# Shaping a nanobody against an ACT domain-containing protein

A serine sits on a strand of an ACT domain-containing protein from Eubacteriales, offering its small hydroxyl group among phenylalanines and isoleucines. This mixed polar and oily surface is the target site for the nanobody followed here.

Target sequence: MAVKQISVFVENQVGKLAEIADYLNEAGVNIRAFAISDTTDFGILRMIVNDPEKAEEVLLENHISVSIIDVMVVSIPDEQGNFAKIMRALADAGQNIEYAYAFLTPEAGFATVIVRVDDPQKGTDALKTAGIRVLEQGEII

Starting nanobody: QVQLVESGGGLVQVGGSLRLSCVVSGSIEFNHPVGWYRQAPGKRREMVADIFFNGYAEYAGSVKGRFTISRDNAKKTSYLQMNNVKPEDTGVYYCRLNYKKSYWGQGTQVTVSS

Co-folded model of the target and the binder:
Amino acid sequence: MAVKQISVFVENQVGKLAEIADYLNEAGVNIRAFAISDTTDFGILRMIVNDPEKAEEVLLENHISVSIIDVMVVSIPDEQGNFAKIMRALADAGQNIEYAYAFLTPEAGFATVIVRVDDPQKGTDALKTAGIRVLEQGEII
Amino acid sequence: QVQLVESGGGLVQVGGSLRLSCVVSGSIEFNHPVGWYRQAPGKRREMVADIFFNGYAEYAGSVKGRFTISRDNAKKTSYLQMNNVKPEDTGVYYCRLNYKKSYWGQGTQVTVSS
Repeated sequence: MAVKQISVFVENQVGKLAEIADYLNEAGVNIRAFAISDTTDFGILRMIVNDPEKAEEVLLENHISVSIIDVMVVSIPDEQGNFAKIMRALADAGQNIEYAYAFLTPEAGFATVIVRVDDPQKGTDALKTAGIRVLEQGEII
Repeated sequence: QVQLVESGGGLVQVGGSLRLSCVVSGSIEFNHPVGWYRQAPGKRREMVADIFFNGYAEYAGSVKGRFTISRDNAKKTSYLQMNNVKPEDTGVYYCRLNYKKSYWGQGTQVTVSS
């Protein structure tokens, strides 16, 4: 099952990100990765969590606007050239990468990155053919 | 008392276009994401697109560049413009309003023929 990313609409207000982090922490939801995209008028907080259903529930209960999409989570040994190998494999499969970010605390010896591509199934197939591990939602602890 | 009513489904040829509408009625704020999901026979319901109150949208990768979601907040309506449709776009399309809980429409059938 593809990994779910939680996208949170964040108005430009002091303390809003702290509130969101507090809601998730109080609900026992672990944030494994995040990235913030900021525009002139608002921000989008993107997160990978261990329990996306619980995260959505808690955020909606607190009137936080949330959207959920599928992303790829890629785990590879943290060695020279492996990031380039991922990028090349996706490019050779014709996948446009919209954005990418990393886990806060990956497994020791591994780099774990989130990649948003045009076609996650084609991206997953391409990486598996190149011998690169792609995680499923159940592997996000 | 909240209702979501989809319309605009039907038969469309490969490469063609179709526009779906979803009207939300009832005593509810229309300030949370509204989205479109679809379900093909024998498959799980999947996200197609979501749009936030301010017009920022997210899309499934399989439809990005071909489909456009929009919303008219005054009319409590969301639209899904489907361009360059493919056989894999065939399915029942559901409108979802995600406000404290999920509200769903009845679905509208889209069939892409070659």

All structures and binding effects below are computed, not measured. Residues are numbered sequentially along each chain, without an antibody numbering scheme.

That serine is the target's S67. The starting nanobody lays its CDR2 loop across it, with CDR1 beside target H63 and S65, and CDR3 against a helix bearing target E56 and L60. Each candidate is built from and compared with the parent sequence, the best design up to that point.

## 1. H32D, N98R and K100G

The binder's H32 and K100 both rest on target H63, while its N98 hydrogen-bonds to target E56 and touches L60. Replacing all three is predicted to be beneficial, and this candidate becomes the parent sequence.

R98 forms a salt bridge with target E56 and lies against L60 and V66. D32 has no stable partner, G100 only grazes the helix, and a backbone hydrogen bond between binder S62 and target D118 disappears. Arginine's charged tip and long stem plausibly suit an acid with hydrophobic neighbours, though its contribution is not isolated.

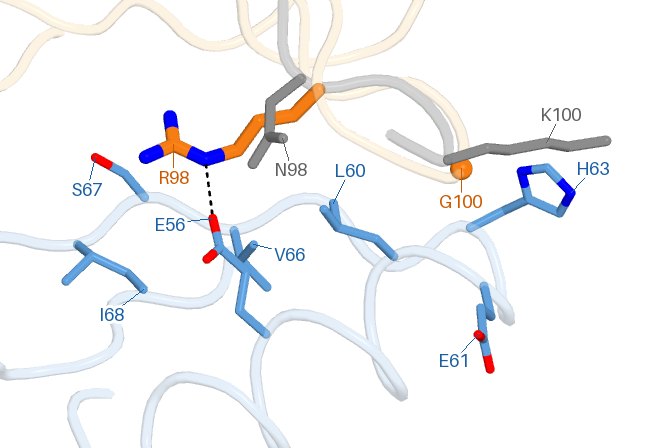
N98R and K100G near target E56, L60, H63 and V66, with old side chains in gray, new ones in orange and target residues in blue. These views use one predicted model apiece and draw its polar contacts as dashes; the text goes by what most predictions agree on, which may be fewer bonds.

## 2. N54A

In CDR2, N54 leans on target F9. Trimming it to alanine is predicted to be damaging, so asparagine stays. Alanine still touches F9, and the contacts do not explain the loss.

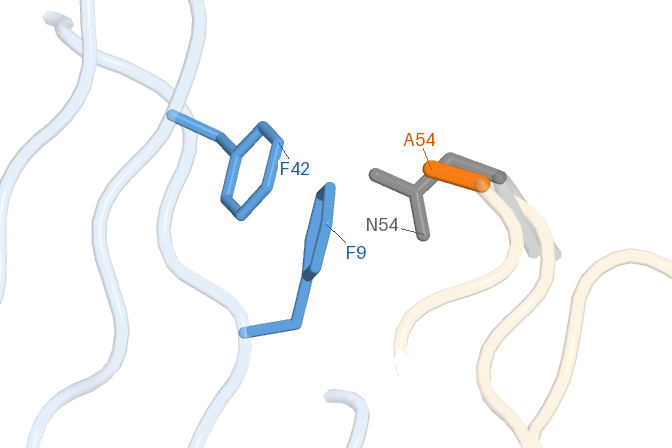
N54A beside target F9 and F42.

## 3. P33Y, D50N and K101W

Binder P33 sits against target S65, D50 hydrogen-bonds to target S67, and K101 skims target L60. The combination is predicted to be strongly deleterious and is dropped. No reliable binding arrangement emerges. Added aromatic bulk or the lost charge beside S67 could be responsible.

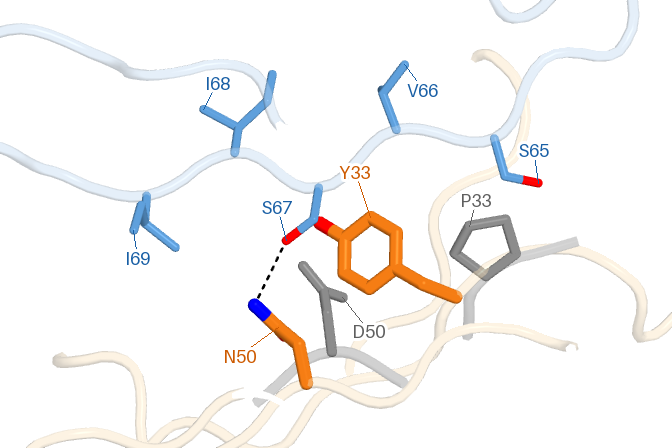
P33Y and D50N along target residues S65 to I69.

## 4. Y59D and R96H

The binder's Y59 makes a backbone hydrogen bond to target R116, and its R96 forms a salt bridge with target E56. Together these substitutions are predicted to be advantageous, and both are carried forward.

D59 keeps the backbone bond, while H96 has no lasting target contact. The contacts offer no direct reason for the gain, although with R98 already engaging target E56, a second arginine nearby may be redundant or repel it.

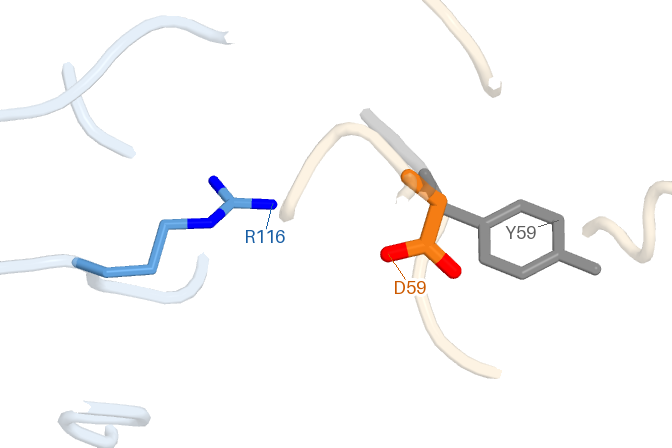
Y59D beside target R116.

## 5. N54T and E58S

Binder N54 touches target F9, and E58 hydrogen-bonds to the target serines S7 and S67. This pair is predicted to be severely damaging, leaving the parent sequence in place. The nanobody can no longer be positioned with confidence, perhaps because serine is too short to span the hydroxyls that glutamate reaches.

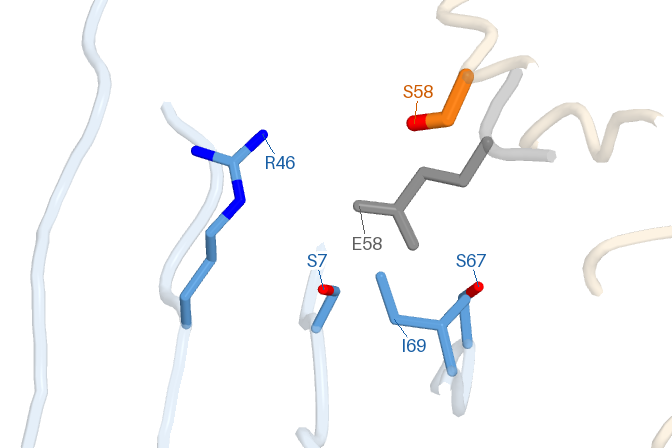
E58S near target S7, R46, S67 and I69.

## 6. D50E, Y56F and E58L

In the parent sequence, D50 bonds to target S67 and E58 to target S7 and S67. Y56 lies on target F42 and I44 and hydrogen-bonds to R46. Changing all three is predicted to be highly deleterious, and none is kept.

The modelled complex is uncertain. Phenylalanine and leucine side chains cannot make the original hydrogen bonds, and glutamate lengthens position 50, so the polar network probably suffers in several places.

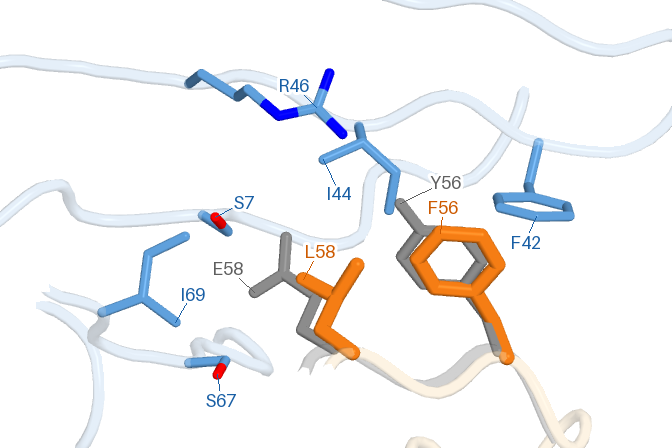
E58L and Y56F overlaid on the parent's pose, near target S7, F42, I44, R46 and S67.

## 7. P33L, N54F and G100K

Binder P33 contacts target S65, N54 contacts target F9, and G100 brushes target L60 and E61. The candidate is predicted to be very damaging and is set aside. Every substitution adds bulk, so crowding is possible, but there is no dependable structure in which to locate it.

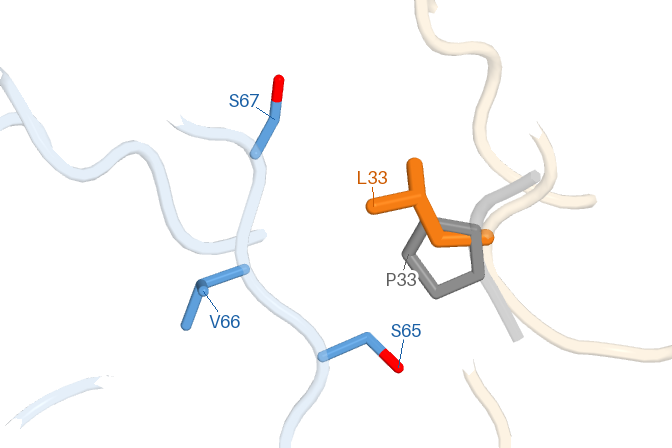
P33L beside target S65, V66 and S67.

## 8. D50S, E58T and R98W

The binder's D50 and E58 share target S67, while R98 pairs with target E56 and covers L60 and V66. A strongly deleterious effect is predicted, so the parent sequence stands. The placement is unresolved. Shorter, neutral side chains may miss the serine, and tryptophan cannot form a salt bridge.

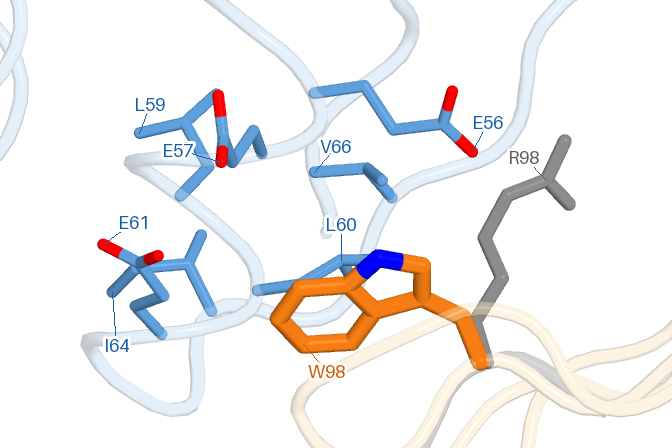
R98W superimposed on the parent's pose, near target E56, L60 and V66.

## 9. P33V

In CDR1, P33 rests on target S65. Valine here is predicted to be beneficial and joins the parent sequence.

V33 touches the same serine, so no new partner explains the gain. A compact, branched residue may fit better or relax proline's backbone constraint. The larger tyrosine and leucine appeared only alongside other substitutions, which leaves any size limit uncertain.

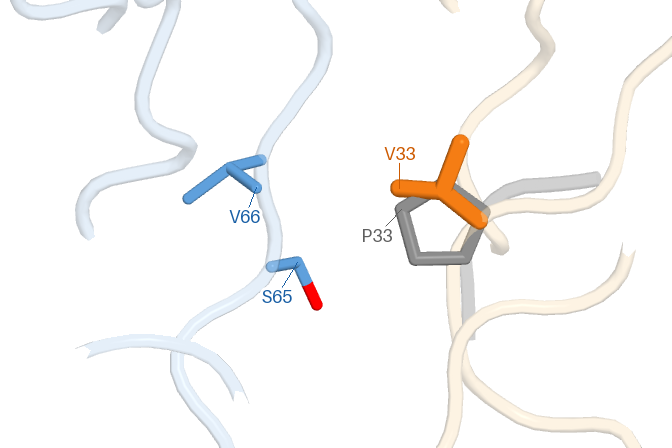
P33V next to target S65 and V66.

## 10. D32Y and N54L

In the current parent sequence, D32 touches and hydrogen-bonds to target S65, while N54 only just reaches target F9 and F42. These substitutions are predicted to be deleterious and are not retained.

L54 settles against both target rings, but Y32 finds no steady partner. The added hydrophobic contact may fail to repay the lost hydrogen bond, or asparagine itself may matter, as N54A suggests.

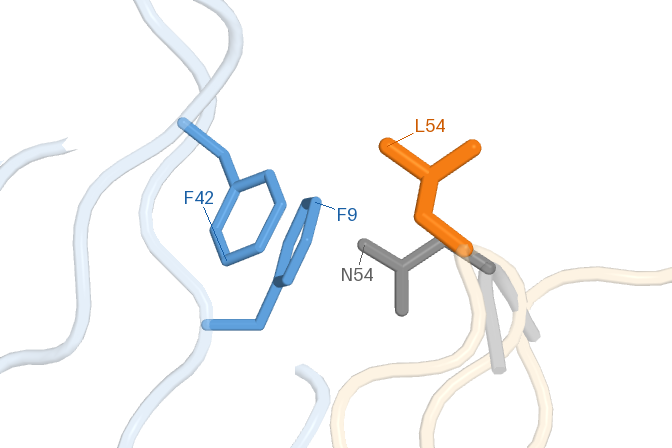
N54L beside target F9 and F42.

## 11. F52S, G100M and S102R

Binder F52 spreads over target F9, S65, V66 and S67. In CDR3, G100 lightly touches target L60, E61 and H63, and S102 skirts target E56 and L60. The trio is predicted to be severely damaging and is discarded. No convincing complex forms in the prediction. Losing the central aromatic ring is a plausible cause, though the CDR3 changes may contribute.

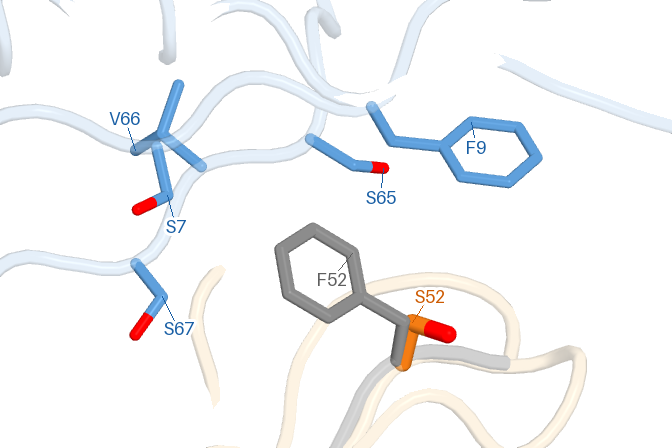
F52S overlaid on the parent's pose, near target F9, S65, V66 and S67.

## 12. Y56R, R98M and G100F

Binder Y56 engages target F42, I44 and R46. R98 holds target E56, L60 and V66, including a hydrogen bond to the V66 backbone, while G100 grazes the helix. The set is predicted to be highly deleterious, and the parent sequence is unchanged.

With no trustworthy arrangement to inspect, chemistry suggests two problems: R56 would bring positive charge toward target R46, and M98 gives up the salt bridge.

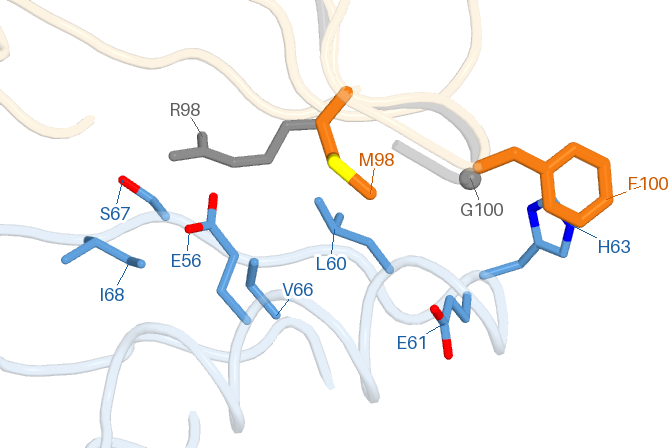
R98M and G100F placed on the parent's pose, near target E56, L60, H63 and V66.

## 13. F52I and D59W

The binder's F52 covers target F9 and S65 through S67, and D59 has a backbone bond to target R116. This candidate is predicted to be strongly damaging and goes no further.

W59 preserves the backbone bond, but I52 leaves the S65 to S67 stretch, touching target F9 and F42. Binder N54 gains contact with F42, Y56 and E58 meet F9, and E58 loses target I69. The shift suggests that phenylalanine's flat ring helps hold CDR2 in register.

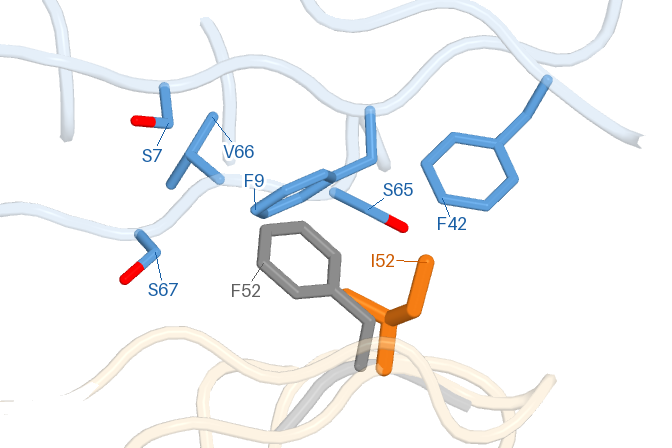
F52I among target F9, F42, S65, V66 and S67.

## 14. D32N and D50E

Binder D32 and D50 hydrogen-bond to target S65 and S67, respectively. The pair is predicted to be very deleterious, so both aspartates remain.

N32 moves to target L60 and the V66 backbone. E50 still bonds to S67, but binder E58 no longer does. Binder V33, F52 and R98 pick up target V66, S7 and I68, respectively. Even conservative substitutions appear able to displace an interface, and new contacts need not improve it.

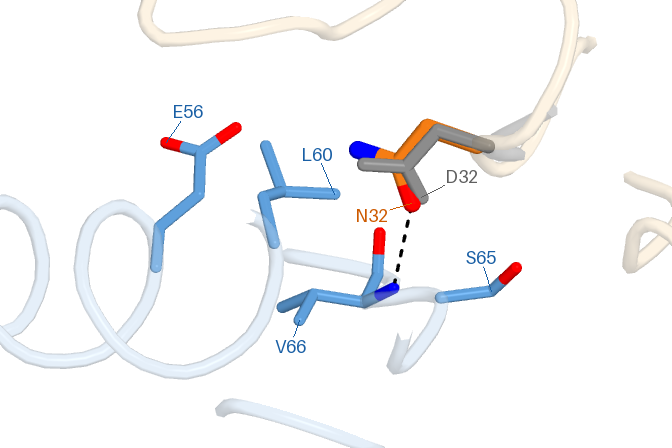
D32N near target E56, L60, S65 and V66, with the parent binder overlaid on the new pose.

## 15. D59Y

This substitution restores the binder's original tyrosine where D59 makes a backbone bond to target R116. It is predicted to be neutral, and D59 stays.

The bond persists, as expected for a contact independent of the side chain. This hints that R96H supplied the gain in candidate 4, although the sequence background has since changed.

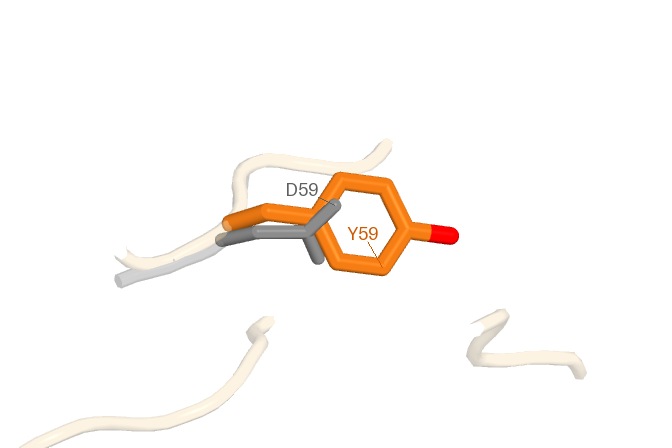
D59Y, with no target residue close enough to be drawn.

## 16. F52R and E58L

Binder F52 lies over target F9 and S65 through S67, while E58 bonds to target S7 and S67 and touches I69. Replacing both is predicted to be severely damaging, and neither change is adopted. The binding geometry becomes unreliable, plausibly because a charge enters a packed site while a hydrocarbon faces the serine hydroxyls.

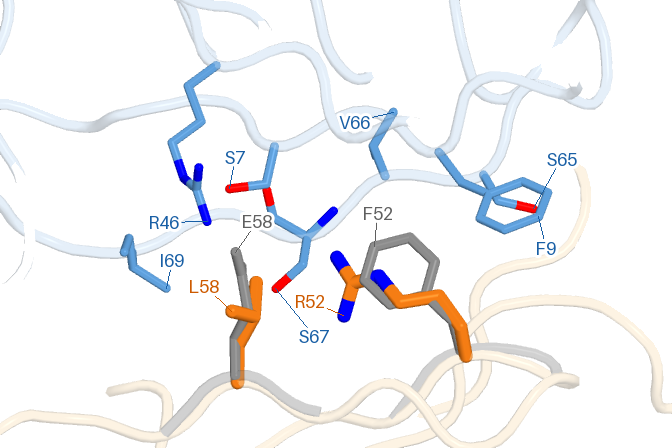
F52R and E58L superimposed on the parent's pose, near target S7, F9, S67 and I69.

## 17. G100A and S102D

In CDR3, G100 makes glancing contact with target L60, E61 and H63, as S102 does with target E56 and L60. The effect is predicted to be strongly deleterious, so the parent sequence holds.

A100 just brushes L60, D102 lands near target E56, and binder R44 gains contact with target M1. Repulsion between the acids is a likely cause, though losing glycine's flexibility could also matter.

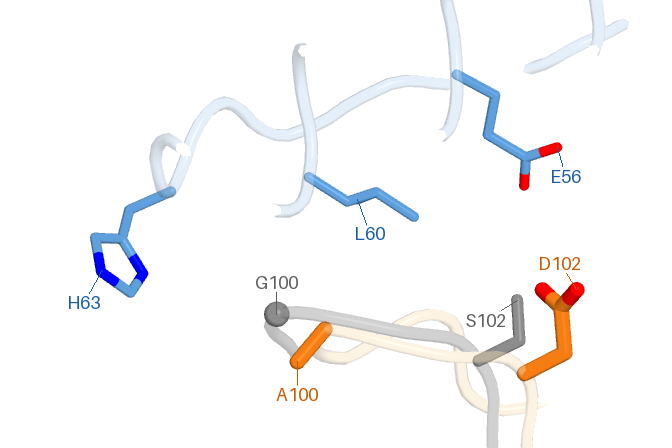
G100A and S102D near target E56, L60 and H63.

## 18. F52I, E58Y and K101M

Binder F52 covers the patch around target F9 and S67, E58 links target S7 and S67, and K101 skims target L60. This combination is predicted to be highly damaging and is rejected. It yields no well-defined complex. Disruption of CDR2 would fit the earlier candidates, but the substitutions cannot be separated.

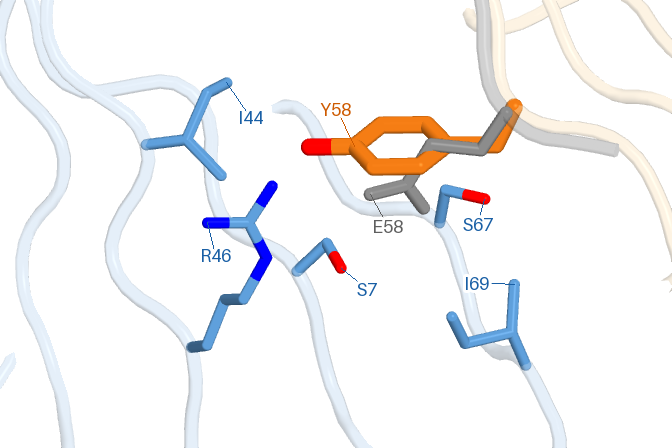
E58Y overlaid on the parent's pose, near target S7, I44, R46, S67 and I69.

## What this target wants from a binder

The best design is candidate 9, carrying H32D, P33V, Y59D, R96H, N98R and K100G. Its predicted binding is far better than the starting nanobody's, and its interface is modelled with confidence.

Final nanobody: QVQLVESGGGLVQVGGSLRLSCVVSGSIEFNDVVGWYRQAPGKRREMVADIFFNGYAEDAGSVKGRFTISRDNAKKTSYLQMNNVKPEDTGVYYCHLRYGKSYWGQGTQVTVSS

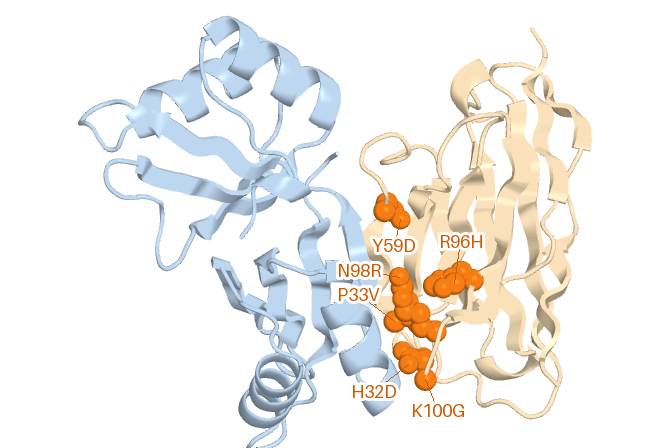
The final complex, with the target in pale blue, the binder in pale orange and side chains that differ from the start as orange spheres.

The predictions favor an intact CDR2 core. Aromatic F52 covers target F9 and S65 through S67, and Y56 meets target F42, I44 and R46. The acids D50 and E58 bond to target S67, with E58 also reaching S7. These positions were changed only in combinations, so their individual importance is inferred.

Around that core, the predictions favor aspartate at 32 and valine at 33 against target S65, asparagine over alanine at 54, and arginine at 98 across target E56, L60 and V66. The framework adds untested contacts, from M47 to target I69 and from K64 to target E98 and D118. Binder position 59 accepts aspartate or tyrosine.

The computed results argue against removing the ring at 52, resizing or neutralizing the CDR2 acids, and bringing negative charge close to target E56.